Engineer: The binder covers a patch of strands and loops where tyrosines and aliphatic side chains lie among arginines, histidines and glutamates. That surface belongs to a cupin type-2 domain-containing protein from unclassified Planctomycetota.

The target sequence is: MSQPNAKRPRVIDWMGGPSYRPLLEGEPATCGMRSGRGELATGEEIGEHSTGRHEEVLVVIDGTGQVHVEGHDPLTIRGGQEAYIPPQSTHNVRNTGEAPLRYIYVVAPVAAANEG

The starting minibinder, 88 residues long, is: MSKEKRRRIEEAMREIGRELAREYGLSKEEEEEYMEEVEDDIGFIMYGQLGFMTASKLEKMSMEEILKKVREKLREYVEIFLRRVEAR

Modelled complex:
Amino acid sequence: MSQPNAKRPRVIDWMGGPSYRPLLEGEPATCGMRSGRGELATGEEIGEHSTGRHEEVLVVIDGTGQVHVEGHDPLTIRGGQEAYIPPQSTHNVRNTGEAPLRYIYVVAPVAAANEG
Amino acid sequence: MSKEKRRRIEEAMREIGRELAREYGLSKEEEEEYMEEVEDDIGFIMYGQLGFMTASKLEKMSMEEILKKVREKLREYVEIFLRRVEAR
Repeated sequence: MSQPNAKRPRVIDWMGGPSYRPLLEGEPATCGMRSGRGELATGEEIGEHSTGRHEEVLVVIDGTGQVHVEGHDPLTIRGGQEAYIPPQSTHNVRNTGEAPLRYIYVVAPVAAANEG
Repeated sequence: MSKEKRRRIEEAMREIGRELAREYGLSKEEEEEYMEEVEDDIGFIMYGQLGFMTASKLEKMSMEEILKKVREKLREYVEIFLRRVEAR
């Protein structure tokens, strides 16, 4: 049997299952990168939180929403677009459209000391 | 109330994290390193990993249900943390 949690090239099927589910769960399966699939009903929001020592890309599959980042103007986002959210960014995501907002998030750790 | 509930969940995450660190026998230095990871992920755990909840769903859940899920997730975190430490 192969060693569990070995870092290998792989395809992750994101169809099916619950409306919110993890896809890549970080270490030990990756070097720290995480991803997941989410879905917000009309008017629903994730909840305010910080990226901390990670950076994030939010990829919208379809629907329309807003990403609110503290200290910045709201970012409108829709299907076919992605938003970049830098480290240490308190943010929230809300479905501002009339159809479900379906998305993939990807987060990756950044070094605290910013050393190579 | 949602600000208050959020604060209570965050405080409980910190308490549970340190309880688990002691349960798993982390040194004081290891515990602080583990707790830095927990702090870094507090929001992601709360809204992303606790049964895949949104703010509205989380508001409807009892604190008991939430903290059970918090403990389960933080246990996964400490187990992963220990594997990293042992690989050093």

Analyst: Every structure here, and every gain, loss or tie in binding, is computed rather than measured. Mutations are always in the binder, and each variant is compared with the template, the best design so far.

Engineer: Binder Glu37 in helix 2 grazes target Arg53, and binder Arg83 in helix 4 grazes target Pro28. Would I regret ordering Glu37→Pro with Arg83→Glu?

Analyst: Probably; predicted binding gets worse. Neither new residue holds a contact. Proline may disturb the helix, and glutamate may be unwelcome near target Glu27, but their effects can't be separated.

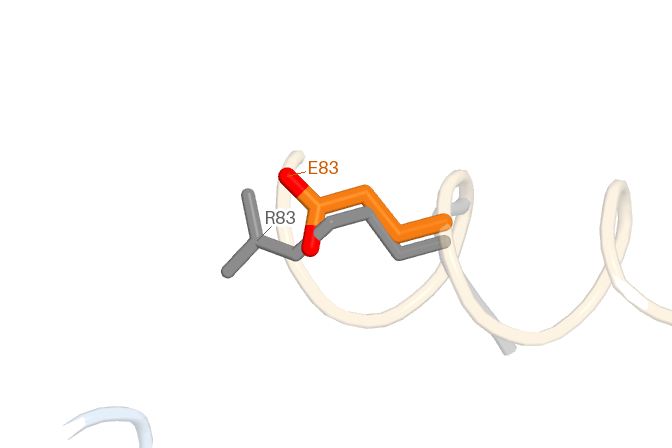
Arg83→Glu, with the old binder laid onto the new pose, the old side chain gray and the new orange; target residues, otherwise blue, are too distant to appear. Throughout, dashed lines are the polar contacts of just the one model drawn; the text counts only contacts that most of the models share.

Engineer: Binder Glu59 in helix 3 has no lasting contact with the target. Does binding get worse or better with Glu59→Gln?

Analyst: Most likely neither, by the prediction. Glutamine makes no contact either, so this charge seems to matter little.

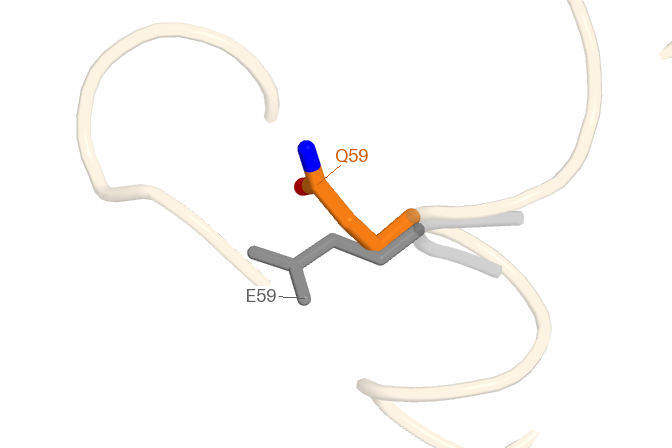
Glu59→Gln, with no target residue near enough to draw.

Engineer: Phe52, in the binder's loop, rests against target Tyr20. Can Phe52→Thr out-bind the template?

Analyst: No, it's predicted to tie. Threonine only brushes that tyrosine, which suggests the ring's packing contributes little.

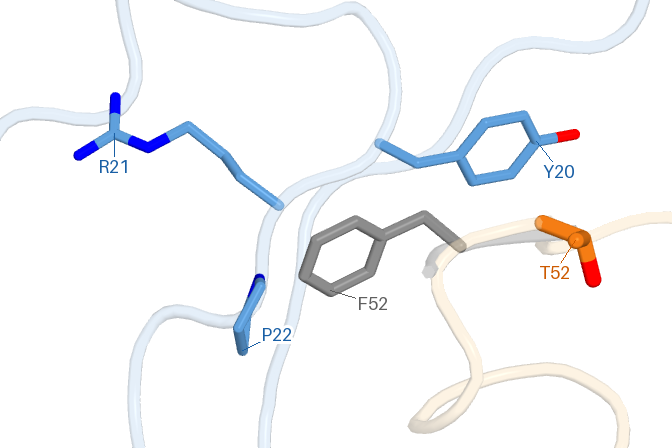
Phe52→Thr beside target Tyr20, Arg21 and Pro22.

Engineer: Binder Arg6 in helix 1 lies against target Glu48, making a salt bridge and a hydrogen bond to its backbone. Binder Gln49 in helix 2 skims target Arg34. Is the interaction likely to be reinforced by Arg6→Tyr with Gln49→Trp?

Analyst: No, it's expected to be undermined. Neither aromatic settles against the target. The lost arginine contacts or the added bulk could be responsible.

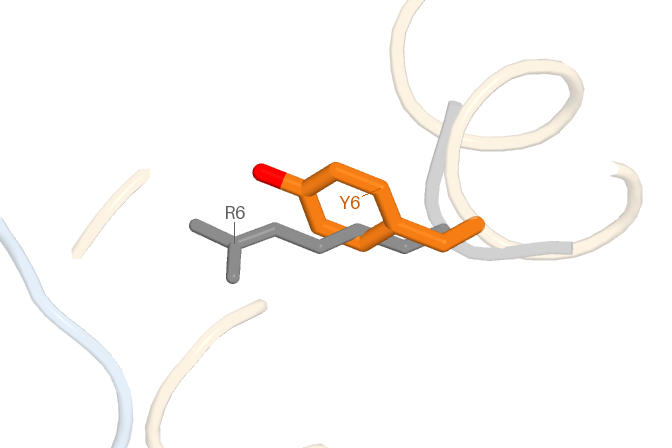
Arg6→Tyr, with the old binder laid onto the new pose and no target residue in range.

Engineer: Binder Gly43 in helix 2 just reaches target His49. Would you keep Gly43→Arg or drop it?

Analyst: Drop it; modelled binding suffers. The binder can't be placed reliably, so I can only suggest that a long side chain lacks room where the helix approaches the target.

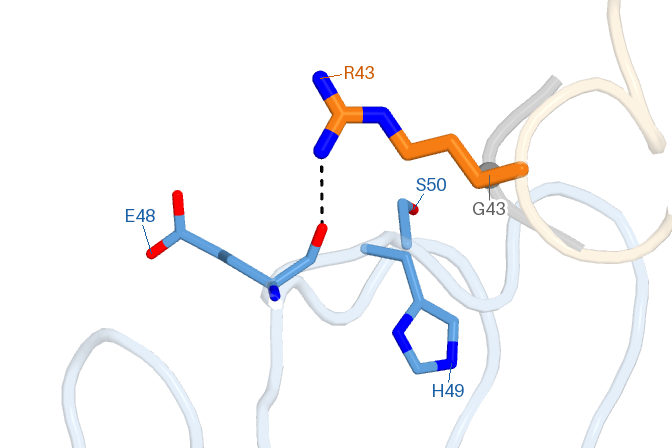
Gly43→Arg beside target Glu48, His49 and Ser50.

Engineer: Binder Glu36 in helix 2 lightly touches target Arg53, while Met53 in the binder's loop has no stable partner. Is Glu36→Asp with Met53→Gly something I'd regret ordering?

Analyst: No, predicted binding improves greatly, and this becomes the template. Binder Asp36 forms a salt bridge with target Arg53. Binder Gly53 brushes target Tyr20, Leu40, Glu45, Ile46 and Tyr103, although binder Thr54 loses its hydrogen bond to target Glu44. The shorter acid may position its charge better, and glycine may let the loop settle closer; neither can take sole credit.

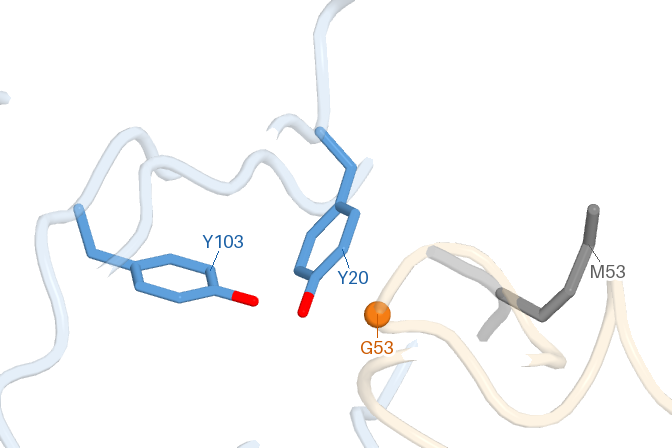
Met53→Gly near target Tyr20 and Tyr103, with the old binder laid onto the new pose.

Engineer: Binder Gly48 in helix 2 hydrogen-bonds through its backbone to target Tyr20. Is binding worse or better with Gly48→His?

Analyst: Better, most likely, according to the prediction, so it joins the template. Histidine keeps the backbone bond, adds another hydrogen bond to target Tyr20 and leans on target Ile46 and Tyr105. Binder Tyr77 also gains a hydrogen bond to target Arg34. A ring with polar nitrogens plausibly suits a space lined by both hydrocarbon and hydroxyls.

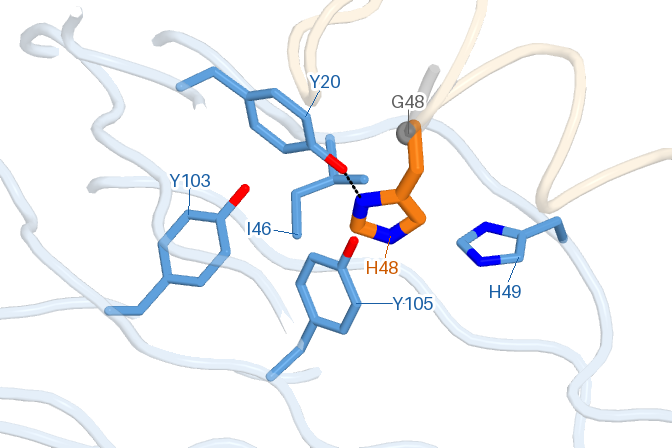
Gly48→His among target Tyr20, Ile46, His49, Tyr103 and Tyr105.

Engineer: In helix 2, binder Phe44 sits against target Arg34 and Tyr105, and binder Tyr47 covers target Ile46, Gly47 and His49. Can Phe44→Trp with Tyr47→Val out-bind the template?

Analyst: No, the computed result is a tie. Both keep those partners, and tryptophan adds target Val107. Binder His48 and Ile80 gain packing on target His49 and Pro28, respectively. However, binder His48 loses its backbone bond and its contact with target Ile46, and binder Tyr77 loses its hydrogen bond. Gains and losses may cancel.

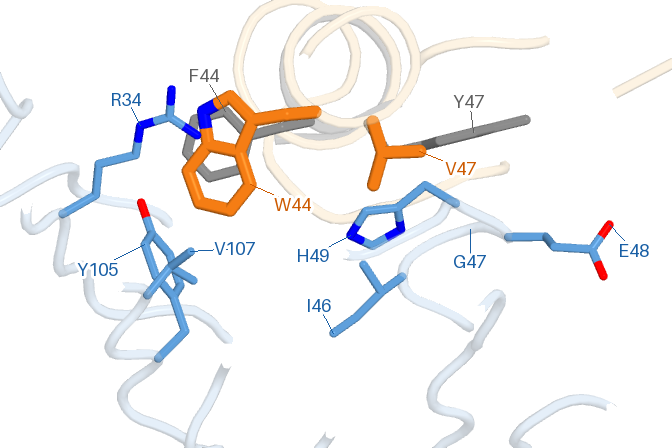
Phe44→Trp and Tyr47→Val with target Arg34, Ile46, Gly47, His49, Tyr105 and Val107.

Engineer: Binder Asp41 in helix 2 has a salt bridge with target Arg34. Is Asp41→Tyr likely to reinforce the interaction?

Analyst: No, it's predicted to undermine it severely. Tyrosine trades the bridge for packing and a hydrogen bond with target His54. Other contacts form, but binder His48 loses a hydrogen bond to target Tyr20. The large ring may shift the interface, which could matter more than the missing charge.

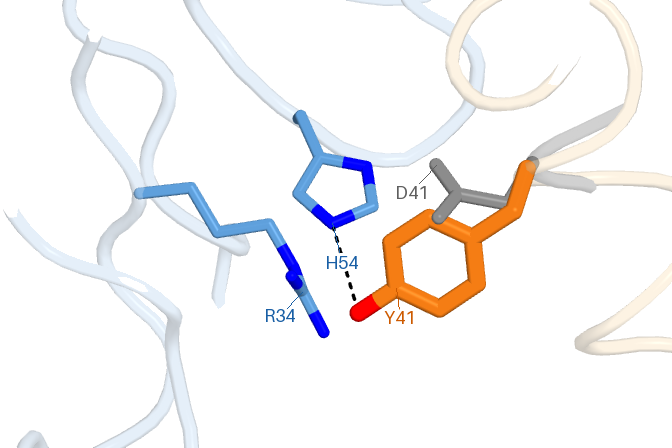
Asp41→Tyr beside target Arg34 and His54.

Engineer: In helix 3, binder Ser56 and Lys57 make glancing contact with target Glu44 and Ser19, respectively. Would you keep or drop Ser56→Arg with Lys57→Thr?

Analyst: Drop it; binding is expected to suffer. Arginine forms a salt bridge with target Glu44, and the backbone of binder Gly53 bonds to target Tyr103. But the new threonine has no partner, and binder Thr54 comes off target Glu44. An exposed salt bridge may not repay those losses.

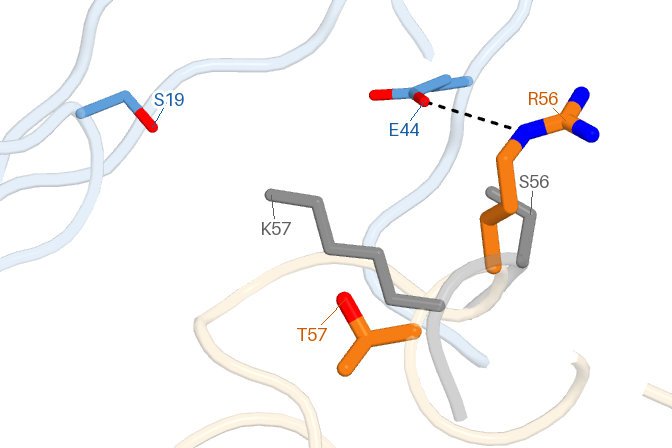
Ser56→Arg and Lys57→Thr with target Ser19 and Glu44.

Engineer: Binder Phe44 still meets target Arg34 and Tyr105, and binder Ile80 in helix 4 rests on target Glu27. Would I regret ordering Phe44→Ile with Ile80→Val?

Analyst: Probably; computed binding gets far worse. Valine keeps its partner, but isoleucine moves to target His54 and Val107. Target Tyr20 loses a hydrogen bond and some packing, and binder Glu76 ends up near the like-charged target Glu25. I suspect the missing aromatic face, which suits arginine and tyrosine neighbours, though this pair doesn't isolate it.

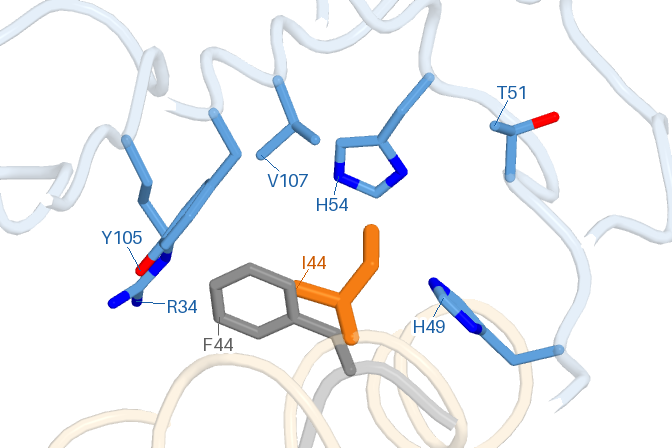
Phe44→Ile among target Arg34, His54, Tyr105 and Val107.

Engineer: Binder Tyr47 spans target Ile46, Gly47 and His49, and binder Lys57 skims target Ser19. Does Tyr47→Met with Lys57→Met make binding worse or better?

Analyst: Much worse, the prediction says. Binder Met47 keeps only target Gly47 and His49, and binder Met57 holds nothing. Binder Asp36 and Asp41 lose their salt bridges, while binder Glu37 picks one up with target Arg53. That reshuffling along helix 2 may be the cost, but I can't assign it to either mutation.

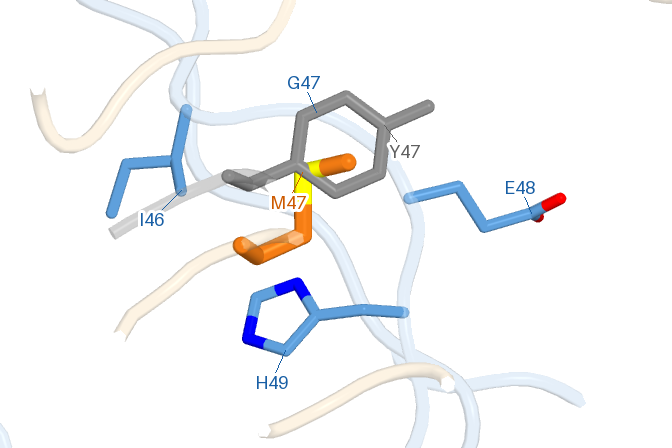
Tyr47→Met beside target Ile46, Gly47, Glu48 and His49.

Engineer: Binder Phe52 lies against target Tyr20 in the current template too. Can Phe52→Thr out-bind this one?

Analyst: No, modelled binding is level. Threonine hardly reaches the tyrosine, and binder Phe44 gains contact with target Val107. The loop's ring again looks dispensable.

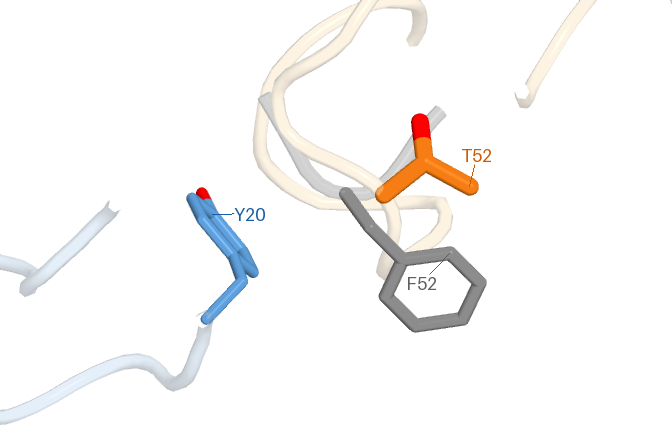
Phe52→Thr beside target Tyr20.

Engineer: Take binder Phe44, on target Arg34 and Tyr105, and binder Tyr47, on target Ile46, Gly47 and His49. Is the interaction likely to be reinforced by Phe44→Trp with Tyr47→Met?

Analyst: Yes, it's predicted to be reinforced, and both enter the template. Tryptophan extends the packing to target Val107, while methionine covers target Gly47 and His49. Binder His48 gains target His49 but loses its backbone bond, and binder Tyr77 loses its hydrogen bond. Tryptophan with valine only tied, so methionine appears the better companion, perhaps because it flexes around the larger ring.

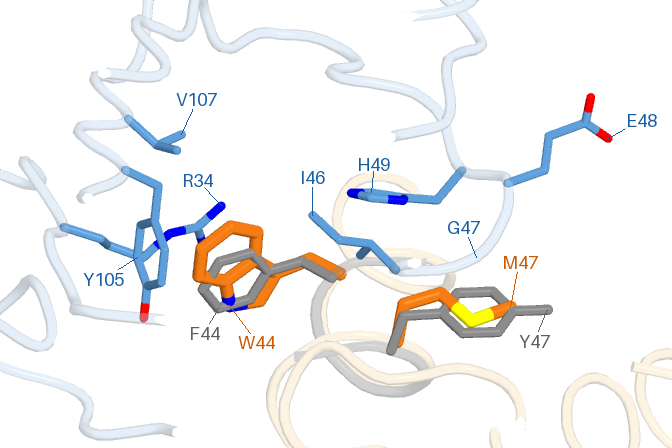
Phe44→Trp and Tyr47→Met with target Arg34, Ile46, Gly47, His49, Tyr105 and Val107.

Engineer: Binder Gly53 lightly touches target Tyr20, Leu40, Glu45, Ile46 and Tyr103. Binder Arg84 in helix 4 has a salt bridge with target Glu27. Would you keep Gly53→Val with Arg84→Leu, or drop it?

Analyst: Drop it; predicted binding suffers badly. Leucine rests on target Glu27 without pairing charges, valine finds no lasting contact, and binder His48 loses its hydrogen bond and packing with target Tyr20. Despite new contacts elsewhere, a branched residue may prevent the loop from seating, though the lost bridge could contribute.

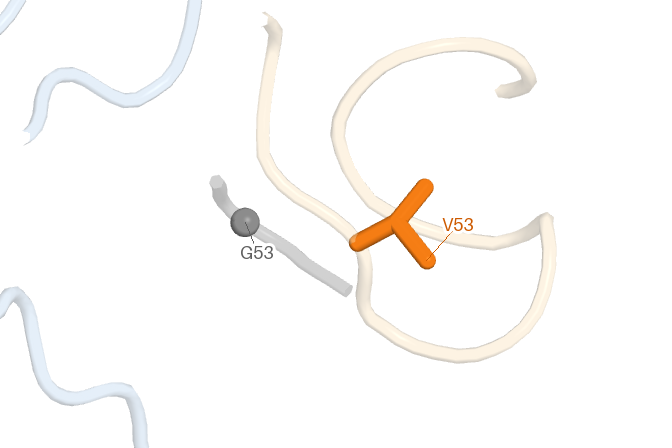
Gly53→Val, with the old binder laid onto the new pose and no target residue close enough to show.

Engineer: Binder Asp36 pairs with target Arg53, and binder Gly53 has those same light contacts. Would I regret ordering Asp36→Glu with Gly53→His?

Analyst: Probably; expected binding falls sharply. Glutamate loses the salt bridge. Histidine presses against target Tyr20, Ile46, Tyr103 and Tyr105 and hydrogen-bonds to that Tyr103, but binder His48 stops packing on target Tyr20, and binder Thr54 leaves target Leu40. The new ring may gain contacts by displacing its neighbours, and the longer acid may share the blame.

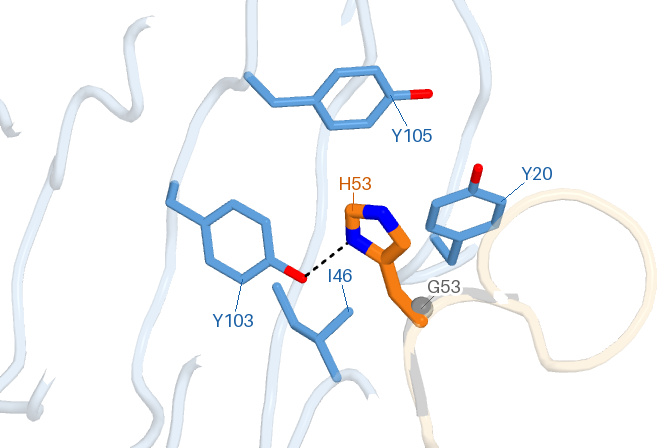
Gly53→His among target Tyr20, Ile46, Tyr103 and Tyr105.

Engineer: Binder Arg6 bonds to the backbone of target Glu48, and binder Arg84 pairs with target Glu27. Is binding worse or better with Arg6→Val and Arg84→Met?

Analyst: Most likely neither, as computed. Valine lets go of the target, while methionine lies against target Glu27. Neither arginine seems essential, which casts more suspicion on Gly53→Val in its earlier pairing.

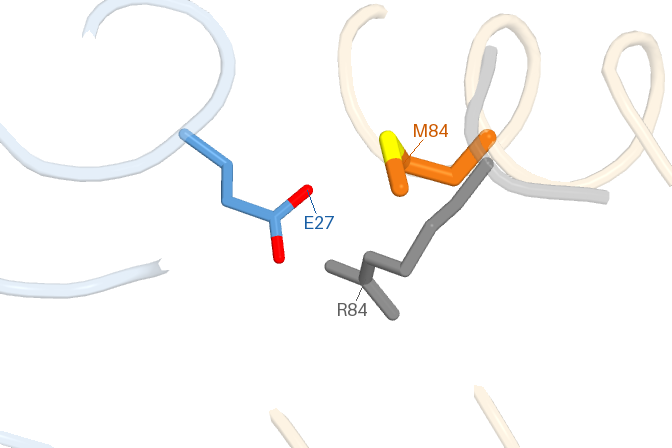
Arg84→Met beside target Glu27.

Engineer: Binder Asp40 in helix 2 holds target Arg53 through packing, a salt bridge and a hydrogen bond to its backbone. Binder Gly53 skims the patch around target Tyr103. Can Asp40→Tyr with Gly53→Ser out-bind the template?

Analyst: No, it's predicted to fall far short. No trustworthy arrangement of the complex emerges, so there are no new contacts to interpret. Losing the acid, crowding the loop or both could explain it.

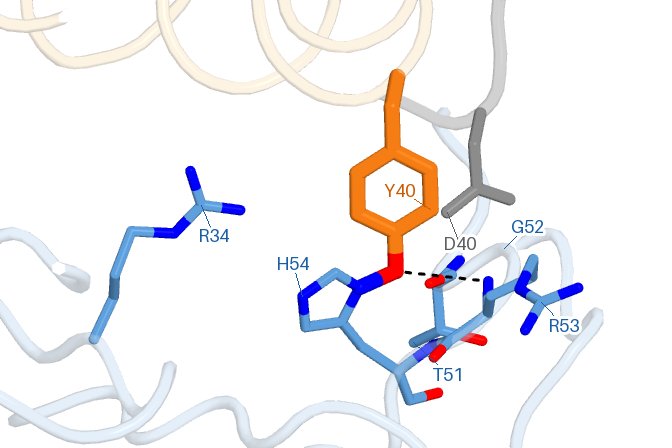
Asp40→Tyr with target Arg34, Thr51, Gly52, Arg53 and His54.

Engineer: Binder Asp41 pairs with target Arg34, and binder Ala55 in helix 3 makes backbone-to-backbone hydrogen bonds with target Glu45 and Ile46. Is Asp41→Leu with Ala55→Ile likely to reinforce the interaction?

Analyst: No, the prediction leaves it about as is. Leucine only grazes target Arg34 and His54, and the salt bridges from binder positions 40 and 41 disappear. Isoleucine keeps the backbone bonds and adds packing on target Glu45, Ile46 and Gly47, which may compensate.

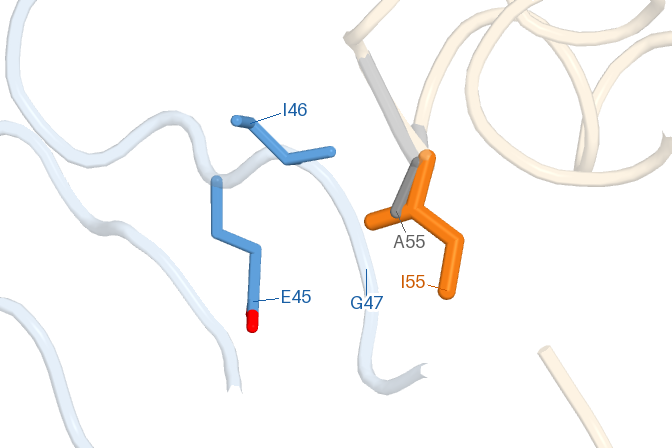
Ala55→Ile beside target Glu45, Ile46 and Gly47.

Engineer: Which design comes out best overall?

Analyst: The template carrying Glu36→Asp, Phe44→Trp, Tyr47→Met, Gly48→His and Met53→Gly. It's predicted to bind far better than the start, with a confidently modelled interface.

Its sequence is: MSKEKRRRIEEAMREIGRELAREYGLSKEEEEEYMDEVEDDIGWIMMHQLGFGTASKLEKMSMEEILKKVREKLREYVEIFLRRVEAR

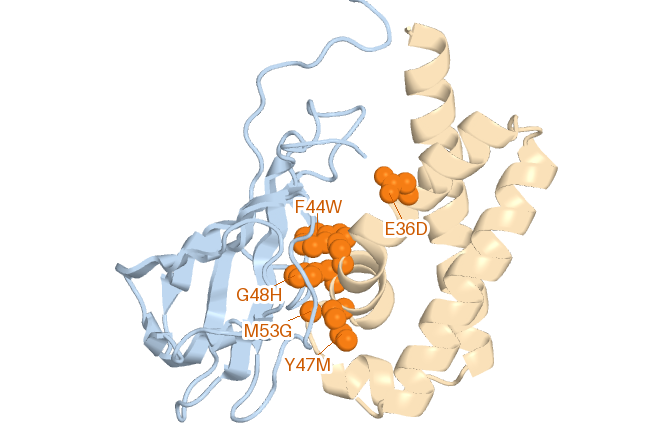
The whole final complex, with the target pale blue, the binder pale orange and the side chains that differ from the start as orange spheres.

Engineer: What does this target want from a binder?

Analyst: The predictions favor an interface carried by helix 2 and the loop after it. Short acids at binder positions 36 and 40 engage target Arg53. An aromatic at binder position 44 covers target Arg34 and Tyr105, best as tryptophan paired with methionine at 47. Histidine at binder position 48 combines packing with a hydrogen bond to target Tyr20, and is the only gain traced to a single mutation. Glycine is favored at binder position 53, close to where the backbone of binder residue 55 bonds to target Glu45 and Ile46.

They tolerate threonine at binder position 52, glutamine at 59, valine at 6 with methionine at 84, and leucine at 41 with isoleucine at 55. They disfavor tyrosine at binder position 41 and arginine at 43. Variants that put proline at 37, remove the ring at 44, or replace binder Gly53 or Lys57 also lose predicted binding, though each carries a second mutation. Extra contacts appear to help only when the neighbouring residues can stay well seated.